What does a binder meet when it settles on this target, a PH domain-containing protein from Pantoea? It meets a surface built almost wholly from helices. Positively charged side chains line one part of it, oily ones form a strip nearby, and a pair of acids sits further along. The binder is a small helical protein of 67 residues, and its first helix covers most of this ground. Nobody has measured binding here: the structures and the effects of every mutation alike come out of a computer model.

Target sequence: MSVSQASAGGKSVAEWVESLEKQAANRSDANWHRGLKNSTKIALEKINGAFDAKWISAEESLNLKQRVYSVQDKLIELALW

Starting binder sequence: SNLSPEERADVLDIIKDYIKGQIELTEKYADPNDPDAVELLDLLHAGDEKEMPRIRELIKKVRAANQ

Co-folded model of the target and the binder:
Amino acid sequence: MSVSQASAGGKSVAEWVESLEKQAANRSDANWHRGLKNSTKIALEKINGAFDAKWISAEESLNLKQRVYSVQDKLIELALW
Amino acid sequence: SNLSPEERADVLDIIKDYIKGQIELTEKYADPNDPDAVELLDLLHAGDEKEMPRIRELIKKVRAANQ
């Protein structure tokens, strides 16, 4: 086990977005749409929660959201075409 | 596309969330006098998933204009 217990007990918002980006970068033709749908919703909720709690700035919130939107855009493109 | 009905429903959910996010970004950061931004907001507020190719094209133009 290489992940610290503190990190494993609560992922930071940035770690959640990074994990989402890694999941999306594995563009196999497998049915990952459900997983990415759920993960992008969770990421947006966590970003909003962290901003509301003042754990991240408005600039960091915007940056993280844009990264989530980019994942959504890639998934939409693959599903449409 | 060879999506199952469940995959299609998942994609439609993603599109809905994406549209909400893009309204927020466009209202906050785009030039309100840019005719591409005006068209983009009209399409986003209509929320018609069939317009996604045009919406995605306009997003690229509007975001590039802010560089």
């Amino acid at each position: 086990m290489s992940v610290s217990q503190a990190s494993a007990g609560g992922k930071s918002v940035a770690e959640w977005v990074e994990s989402l980006e890694k999941q999306a970068a594995n563009r196999s033709d497998a049915n990952w749409h459900r997983g990415l749908k759920n993960s992008t919703k969770i990421a947006l909720e966590k970003i909003n929660g962290a901003f509301d709690a003042k754990w991240i700035s408005a600039e960091e919130s915007l940056n993280l959201k844009q990264r989530v939107y980019s994942v959504q855009d890639k998934l939409i493109e693959l599903a449409l075409w | 596309s060879n999506l199952s009905p469940e995959e299609r429903a998942d994609v439609l959910d993603i599109i809905k969330d994406y549209i909400k996010g893009q309204i927020e970004l466009t209202e906050k950061y785009a030039d309100p006098n840019d005719p591409d931004a005006v068209e983009l907001l009209d399409l986003l507020h209509a929320g018609d998933e069939k317009e996604m190719p045009r919406i995605r094209e306009l997003i690229k133009k509007v975001r590039a204009a802010n560089q």

How does the starting design use that surface? On the binder's first helix, D10 forms salt bridges, pairings of opposite charges, with the target's R34 and K37. D13 pairs with K37, D17 with K41, E6 with R34 and E24 with K65. Between the charges, I14 lies against K37, Q72, L75 and I76, while Y18 rests among Y69, Q72, D73 and I76 and hydrogen-bonds to D73. From the binder's third helix, M52 touches I76, and R56 pairs with the acids D73 and E77. Each trial below alters the running best, and a change is kept only if the prediction improves.

## Trial 1: E24A/R56H

Consider E24A/R56H, one mutation on the first helix and one on the third. Does the pair raise, lower, or preserve predicted binding to the target? Lowers it, so the starting design remains the running best. E24 had a salt bridge with the target's K65, and A24 has no steady contact at all. R56 had salt bridges with D73 and E77; H56 still lies against both but no longer pairs with them. Lost charge pairing is a likely reason, though the two mutations can't be judged separately.

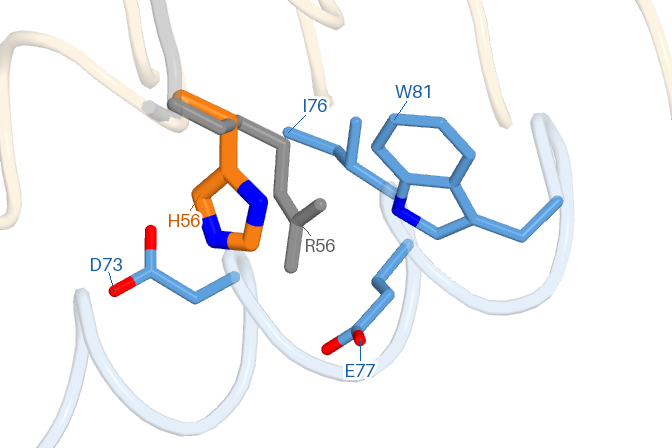
Close-up of R56H with the target's D73, I76, E77 and W81; the old side chain is gray, the new one orange and the target's residues blue. Dashes in these pictures mark polar contacts in a single prediction; the description keeps to bonds found in a majority of the models.

## Trial 2: E7Q/D10S/M52Q

Is predicted binding lost with E7Q/D10S/M52Q? Yes, it declines sharply, and the running best is unchanged. D10 gives up its salt bridges with R34 and K37; S10 has only a hydrogen bond and contact with H33. Q7 gains a hydrogen bond to the backbone of A30, and Q52 swaps its contact with oily I76 for a hydrogen bond to D73. The new polar contacts evidently don't compensate in the model, perhaps because a neutral serine cannot answer two positive charges. Which mutation costs most stays open.

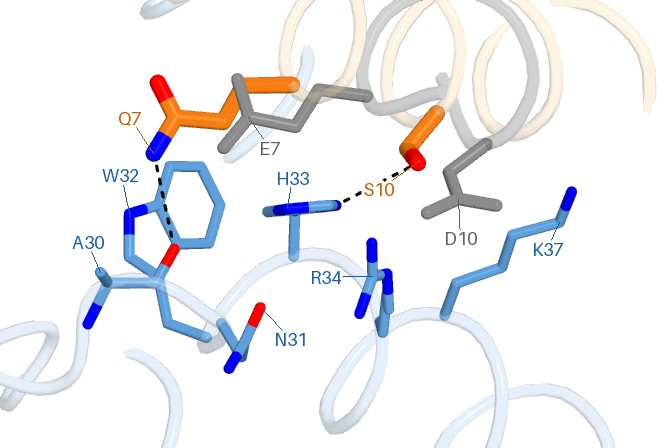
Close-up of E7Q and D10S with the target's A30, N31, W32, H33, R34 and K37.

## Trial 3: L3F/Y18E

Would L3F/Y18E help or hurt the predicted interaction with the target? Hurt, and badly; the starting design stays in place. L3, in the loop before the first helix, touched A79, and Y18 sat among Y69, Q72, D73 and I76. With both replaced, the model finds no placement it trusts, so the new contacts can't be read. One plausible strain is that E18 would bring a negative charge to a site beside the acid D73, where an aromatic ring had been.

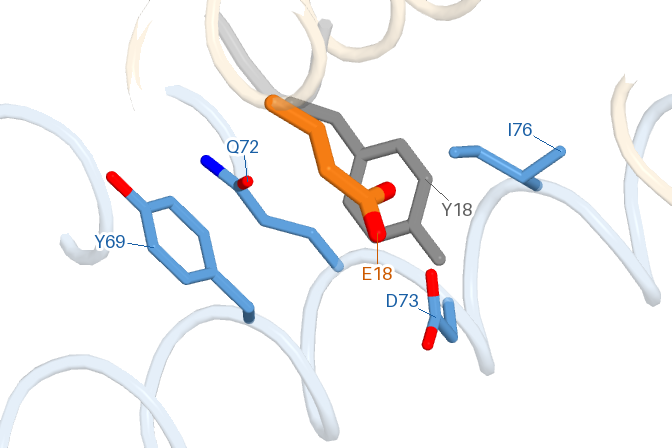
Close-up of Y18E with the target's Y69, Q72, D73 and I76.

## Trial 4: D13E/I15M

Indicate whether D13E/I15M raises, lowers, or preserves predicted binding to the target. Raises it, and this double mutant becomes the running best. D13 paired with K37 alone, whereas E13 reaches both K37 and K41 with salt bridges. M15 keeps the contact with I76 that I15 had. Elsewhere R56 loses its salt bridge with E77. The longer acid's second partner may explain the gain, but I15M came along with it and could share the credit.

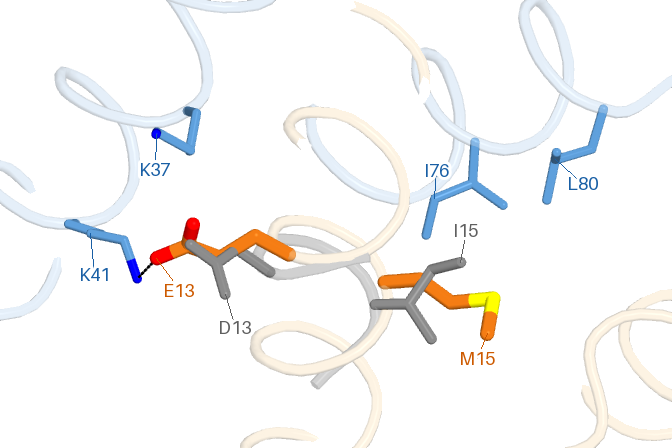
Close-up of D13E and I15M with the target's K37, K41, I76 and L80.

## Trial 5: L3F

Would L3F, now on its own, make the binder better? Probably not; it is predicted to be worse, and the running best holds. F3 touches A79 just as L3 did. Around it, E7 gains contact with H33 while V11 loses contact with the same residue. These small shifts don't account for the decline. Perhaps the bulkier ring fits less comfortably at this edge, but the contacts alone don't show it.

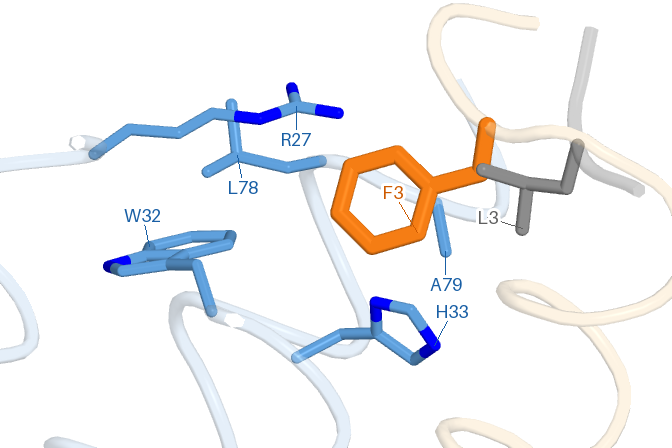
Close-up of L3F with the target's R27, W32, H33, L78 and A79.

## Trial 6: D10W/P53V

Consider D10W/P53V. Does it raise, lower, or preserve predicted binding? Lowers it, by a wide margin, so the running best carries on. D10 touched H33, R34 and K37 and held salt bridges with the last two. W10 keeps only contact with K37. Position 53 has no steady contact with the target before or after. A large, uncharged ring probably makes a poor substitute for an acid facing basic residues, even though R56 regains its salt bridge with E77.

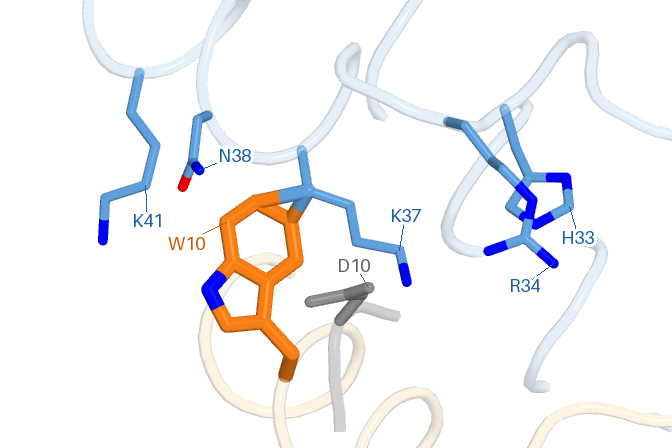
Close-up of D10W with the target's H33, R34, K37, N38 and K41.

## Trial 7: Y18S/Y29K/P53W

Is predicted binding lost with Y18S/Y29K/P53W? Yes, heavily, and the running best is kept. Y18 had been lying against Y69, Q72, D73 and I76, and Y29 against L62; P53 had no steady contact. The model gives no trustworthy placement for the mutant, so nothing can be said of what the new side chains touch. Losing two aromatic rings from the interface is a reasonable suspect, with the shares of the three mutations unresolved.

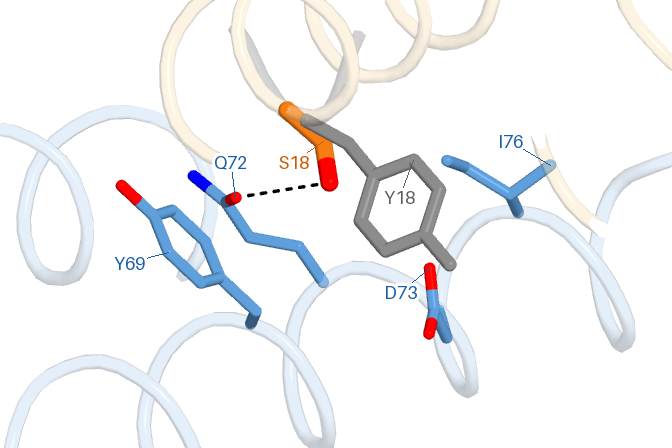
Close-up of Y18S with the target's Y69, Q72, D73 and I76.

## Trial 8: K28Y/K50A/R63K

Would K28Y/K50A/R63K help or hurt the predicted interaction? Help, and the triple mutant becomes the running best. K28 had no steady contact, while Y28 lies against L62. A50 touches nothing on the target, like K50 before it, and K63 only grazes Q66, as R63 did. Y18 regains a hydrogen bond to D73, though L25 lets go of L62 and R56 of its contact with D73. The new aromatic contact at position 28 is the likeliest source of the gain, but no trial isolates it.

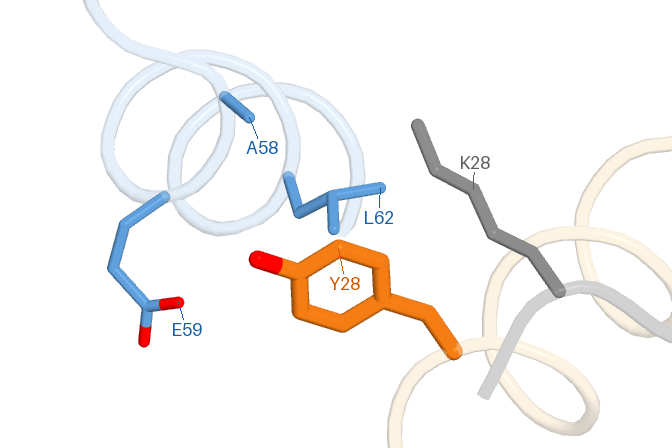
Close-up of K28Y with the target's A58, E59 and L62.

## Trial 9: E7P/D10Q/D17S

Indicate whether E7P/D10Q/D17S raises, lowers, or preserves predicted binding. Lowers it, greatly, leaving the running best as it was. Q10 still touches K37 but has lost the salt bridges with R34 and K37. S17 replaces a salt bridge with K41 by a hydrogen bond to Q72, and P7 only skims H33, which E7 had contacted more fully. Three acids leave a stretch facing basic residues, and that loss of negative charge probably matters, whatever each one's share.

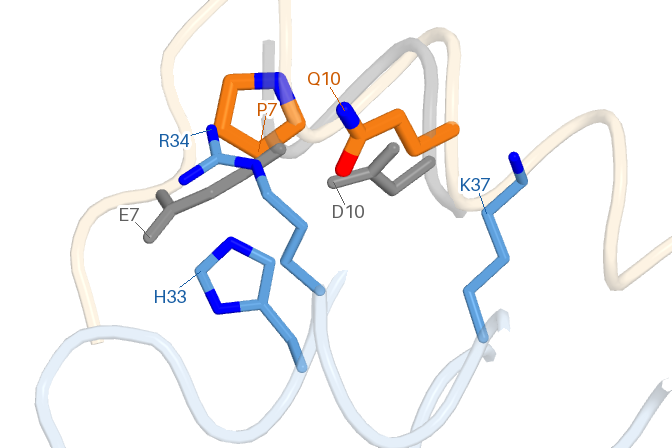
Close-up of E7P and D10Q with the target's H33, R34 and K37.

## Trial 10: E7K/E13M

Would E7K/E13M make the binder better? Probably not; it looks far worse by prediction, and the running best stands. K7 keeps its contact with H33. M13 still touches K37, but loses contact with K41 and both salt bridges that E13 had. Y18's hydrogen bond to D73 and M52's contact with I76 go as well. Swapping acids for a lysine and a neutral methionine beside a basic surface is a likely handicap, though the two can't be told apart.

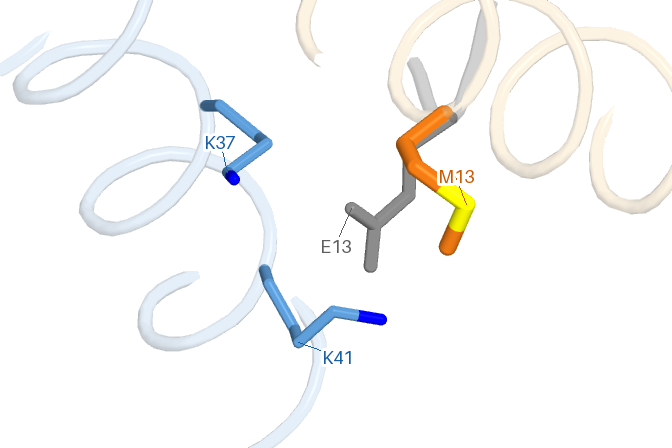
Close-up of E13M with the target's K37 and K41.

## Trial 11: D10E

Consider D10E, a single mutation that keeps the charge and lengthens the side chain. Does it raise, lower, or preserve predicted binding? Lowers it, by a lot, so D10 stays. E10 keeps its salt bridge with K37 but loses R34, which E7 now pairs with instead. E13 gives up its own salt bridge with K37. Charge alone, then, doesn't satisfy this position; the extra length may upset how neighboring acids share the basic residues.

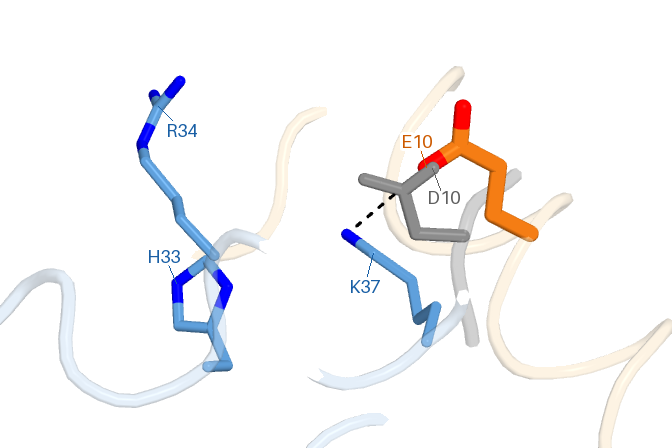
Close-up of D10E with the target's H33, R34 and K37.

## Trial 12: Y18H

Is predicted binding lost with Y18H? Yes, severely, and the running best keeps its tyrosine. H18 still lies against Y69, Q72, D73 and I76. It loses the hydrogen bond to D73 but gains one to Q72 and another to the backbone of Y69. Further off, L3 loses H33, and M52 and P53 lose L80. The count of local contacts doesn't explain so large a fall; a smaller, more polar ring may simply suit this partly oily site less well.

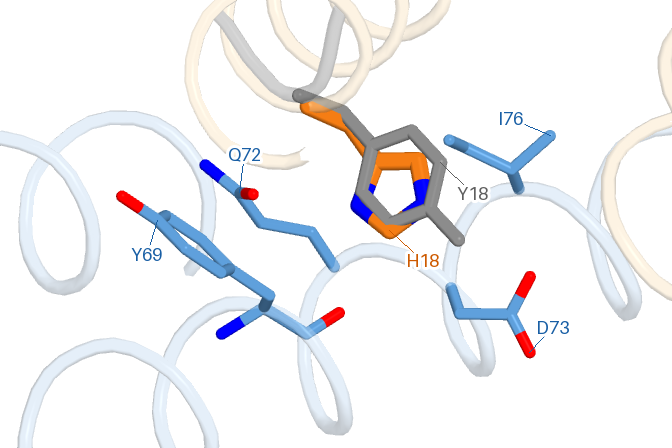
Close-up of Y18H with the target's Y69, Q72, D73 and I76.

## Trial 13: I19M

Would I19M help or hurt the predicted interaction with the target? Help, and it joins the running best. Neither I19 nor M19 has any steady contact with the target. Elsewhere, V11 gains contact with L75 and L3 loses A79. The contacts give no clear reason for the improvement; an indirect effect within the binder is possible, but unproven.

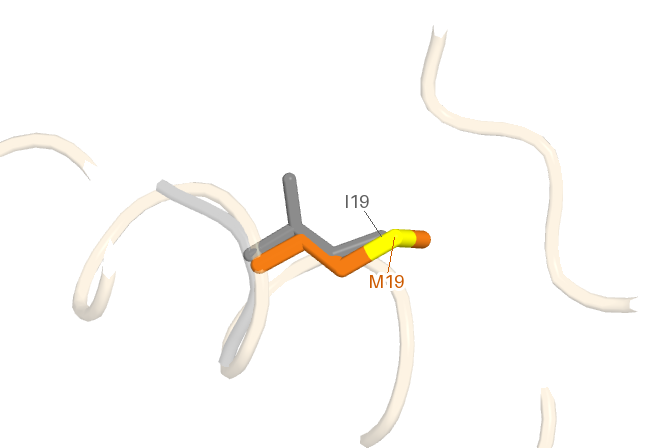
Close-up of I19M, with no target residue close enough to be drawn.

## Trial 14: L3V/I14M/Y29F

Indicate whether L3V/I14M/Y29F raises, lowers, or preserves predicted binding. Lowers it, strongly, and the running best is retained. V3 touches A79 where L3 touched H33. M14 keeps K37, Q72 and L75 but loses I76. F29 stays against L62 and adds E59. D10 also loses contact with R34, though not its salt bridge. All three replacements remain oily, so the size of the drop isn't obvious from contacts; I14's lost neighbor may be part of it.

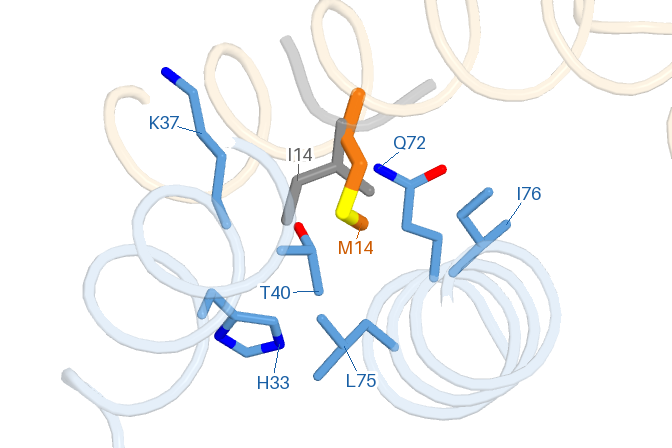
Close-up of I14M with the target's H33, K37, T40, Q72, L75 and I76.

## Trial 15: D10A/G21F

Would D10A/G21F make the binder better? Probably not; it looks much worse in the prediction, and the running best is untouched. A10 touches only H33, without the salt bridges D10 made with R34 and K37. F21 finds contact with L44, where G21 had merely brushed Y69. E13 also loses its contact and salt bridge with K41. The missing charge at position 10 probably counts, but the bulky newcomer at 21 may contribute too.

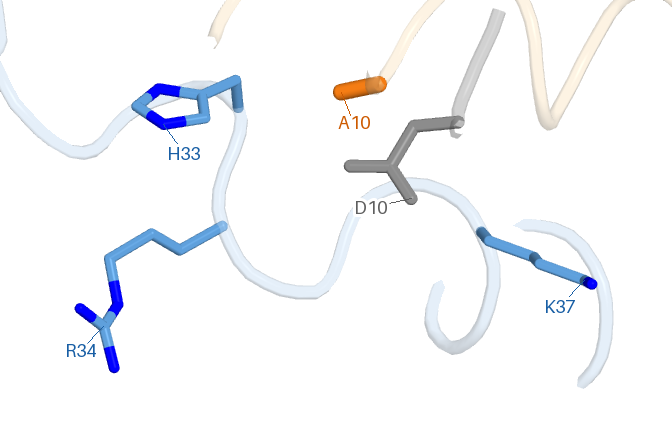
Close-up of D10A with the target's H33, R34 and K37.

## Trial 16: I14A/M15S/M52L

Consider I14A/M15S/M52L. Does it raise, lower, or preserve predicted binding? Lowers it, markedly, so the running best remains. I14 had lain against K37, Q72, L75 and I76; A14 reaches none of them steadily. S15 still touches I76, and L52 still touches I76 and L80. The shortened side chain at 14 leaves the plainest gap, and is a likely cause, though not an isolated one.

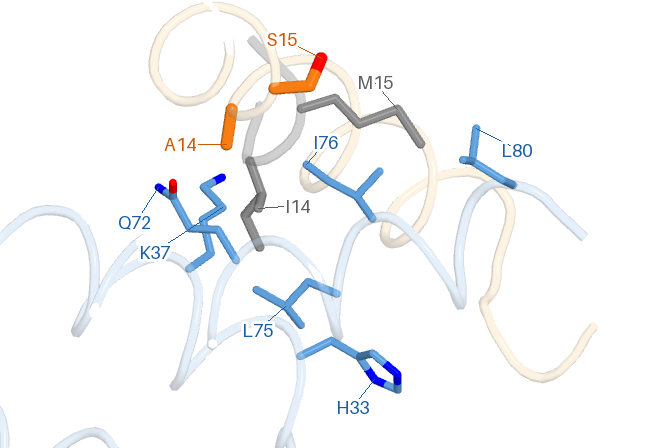
Close-up of I14A and M15S with the target's H33, K37, Q72, L75, I76 and L80.

## Trial 17: E13D/I14A

Is predicted binding lost with E13D/I14A? Yes, by a large margin, and the running best persists. D13 keeps both salt bridges, with K37 and K41, but no longer rests against K41. A14 only grazes Q72, L75 and I76. E24 loses a hydrogen bond to Y69. Since the charge pairs at 13 survive, the small alanine at 14 again looks the likelier weakness, without proof.

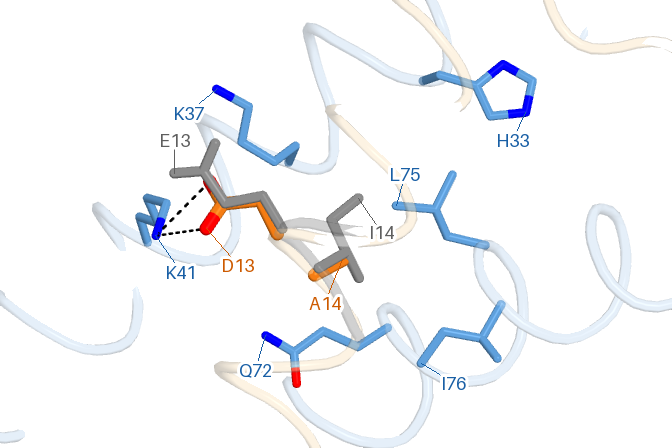
Close-up of E13D and I14A with the target's H33, K37, K41, Q72, L75 and I76.

## Trial 18: D10E/I14D/Y29A

Would D10E/I14D/Y29A help or hurt the predicted interaction? Hurt, drastically, and the running best is left as it stands. D10 had its salt bridges with R34 and K37, I14 its contacts with K37, Q72, L75 and I76, and Y29 its contact with L62. The model offers no dependable placement for the mutant, so its contacts are unknown. D10E was already costly alone; a charged D14 beside L75 and I76 is probably unwelcome too.

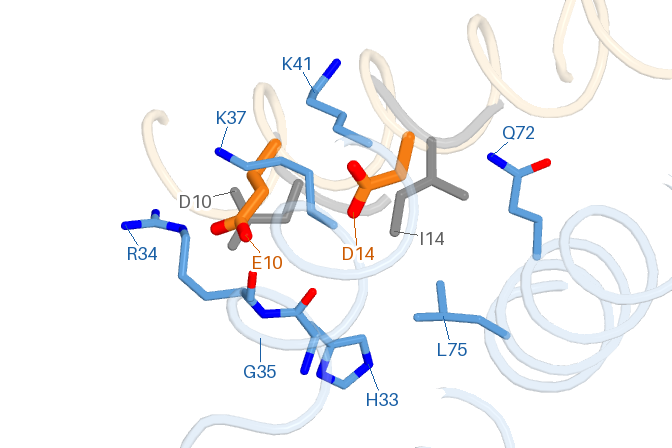
Close-up of D10E and I14D laid onto the earlier design's pose, with the target's H33, R34, G35, K37, K41, Q72 and L75.

## What the target wants

Which design finishes best? It is the one from trial 13, carrying D13E/I15M/K28Y/K50A/R63K/I19M, and it is predicted to bind far better than the start.

Final binder sequence: SNLSPEERADVLEIMKDYMKGQIELTEYYADPNDPDAVELLDLLHAGDEAEMPRIRELIKKVKAANQ

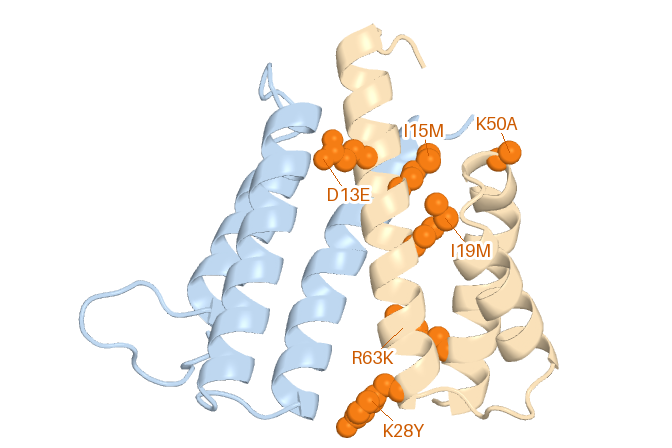
The whole final complex, with the target pale blue, the binder pale orange and the side chains that differ from the start shown as orange spheres.

So what do the predictions favor? First, acids facing the basic residues. Position 10 wants aspartate, for R34 and K37: glutamate alone fails there, and serine, tryptophan, glutamine and alanine all appear in losing combinations. Position 13 seems to prefer glutamate, which reaches K37 and K41, though its gain came with I15M. Keeping acids at 7, 17 and 24 looks prudent, on evidence from combinations only.

Next, oily and aromatic side chains along the strip. Position 14 appears to need isoleucine's bulk against L75 and I76; alanine, methionine and aspartate all sit in losing combinations. Position 18 wants tyrosine, since even histidine, tested alone, is costly. Tyrosines at 28 and 29 suit L62, and leucine at 3 is favored over phenylalanine. At 52, methionine serves I76 and L80, while R56 answers D73 and E77.

What should be avoided? Neutral or positive replacements opposite R34, K37 and K41, and small or charged ones against the oily strip. And I19M is a reminder that a predicted gain can come from a residue that never touches the target.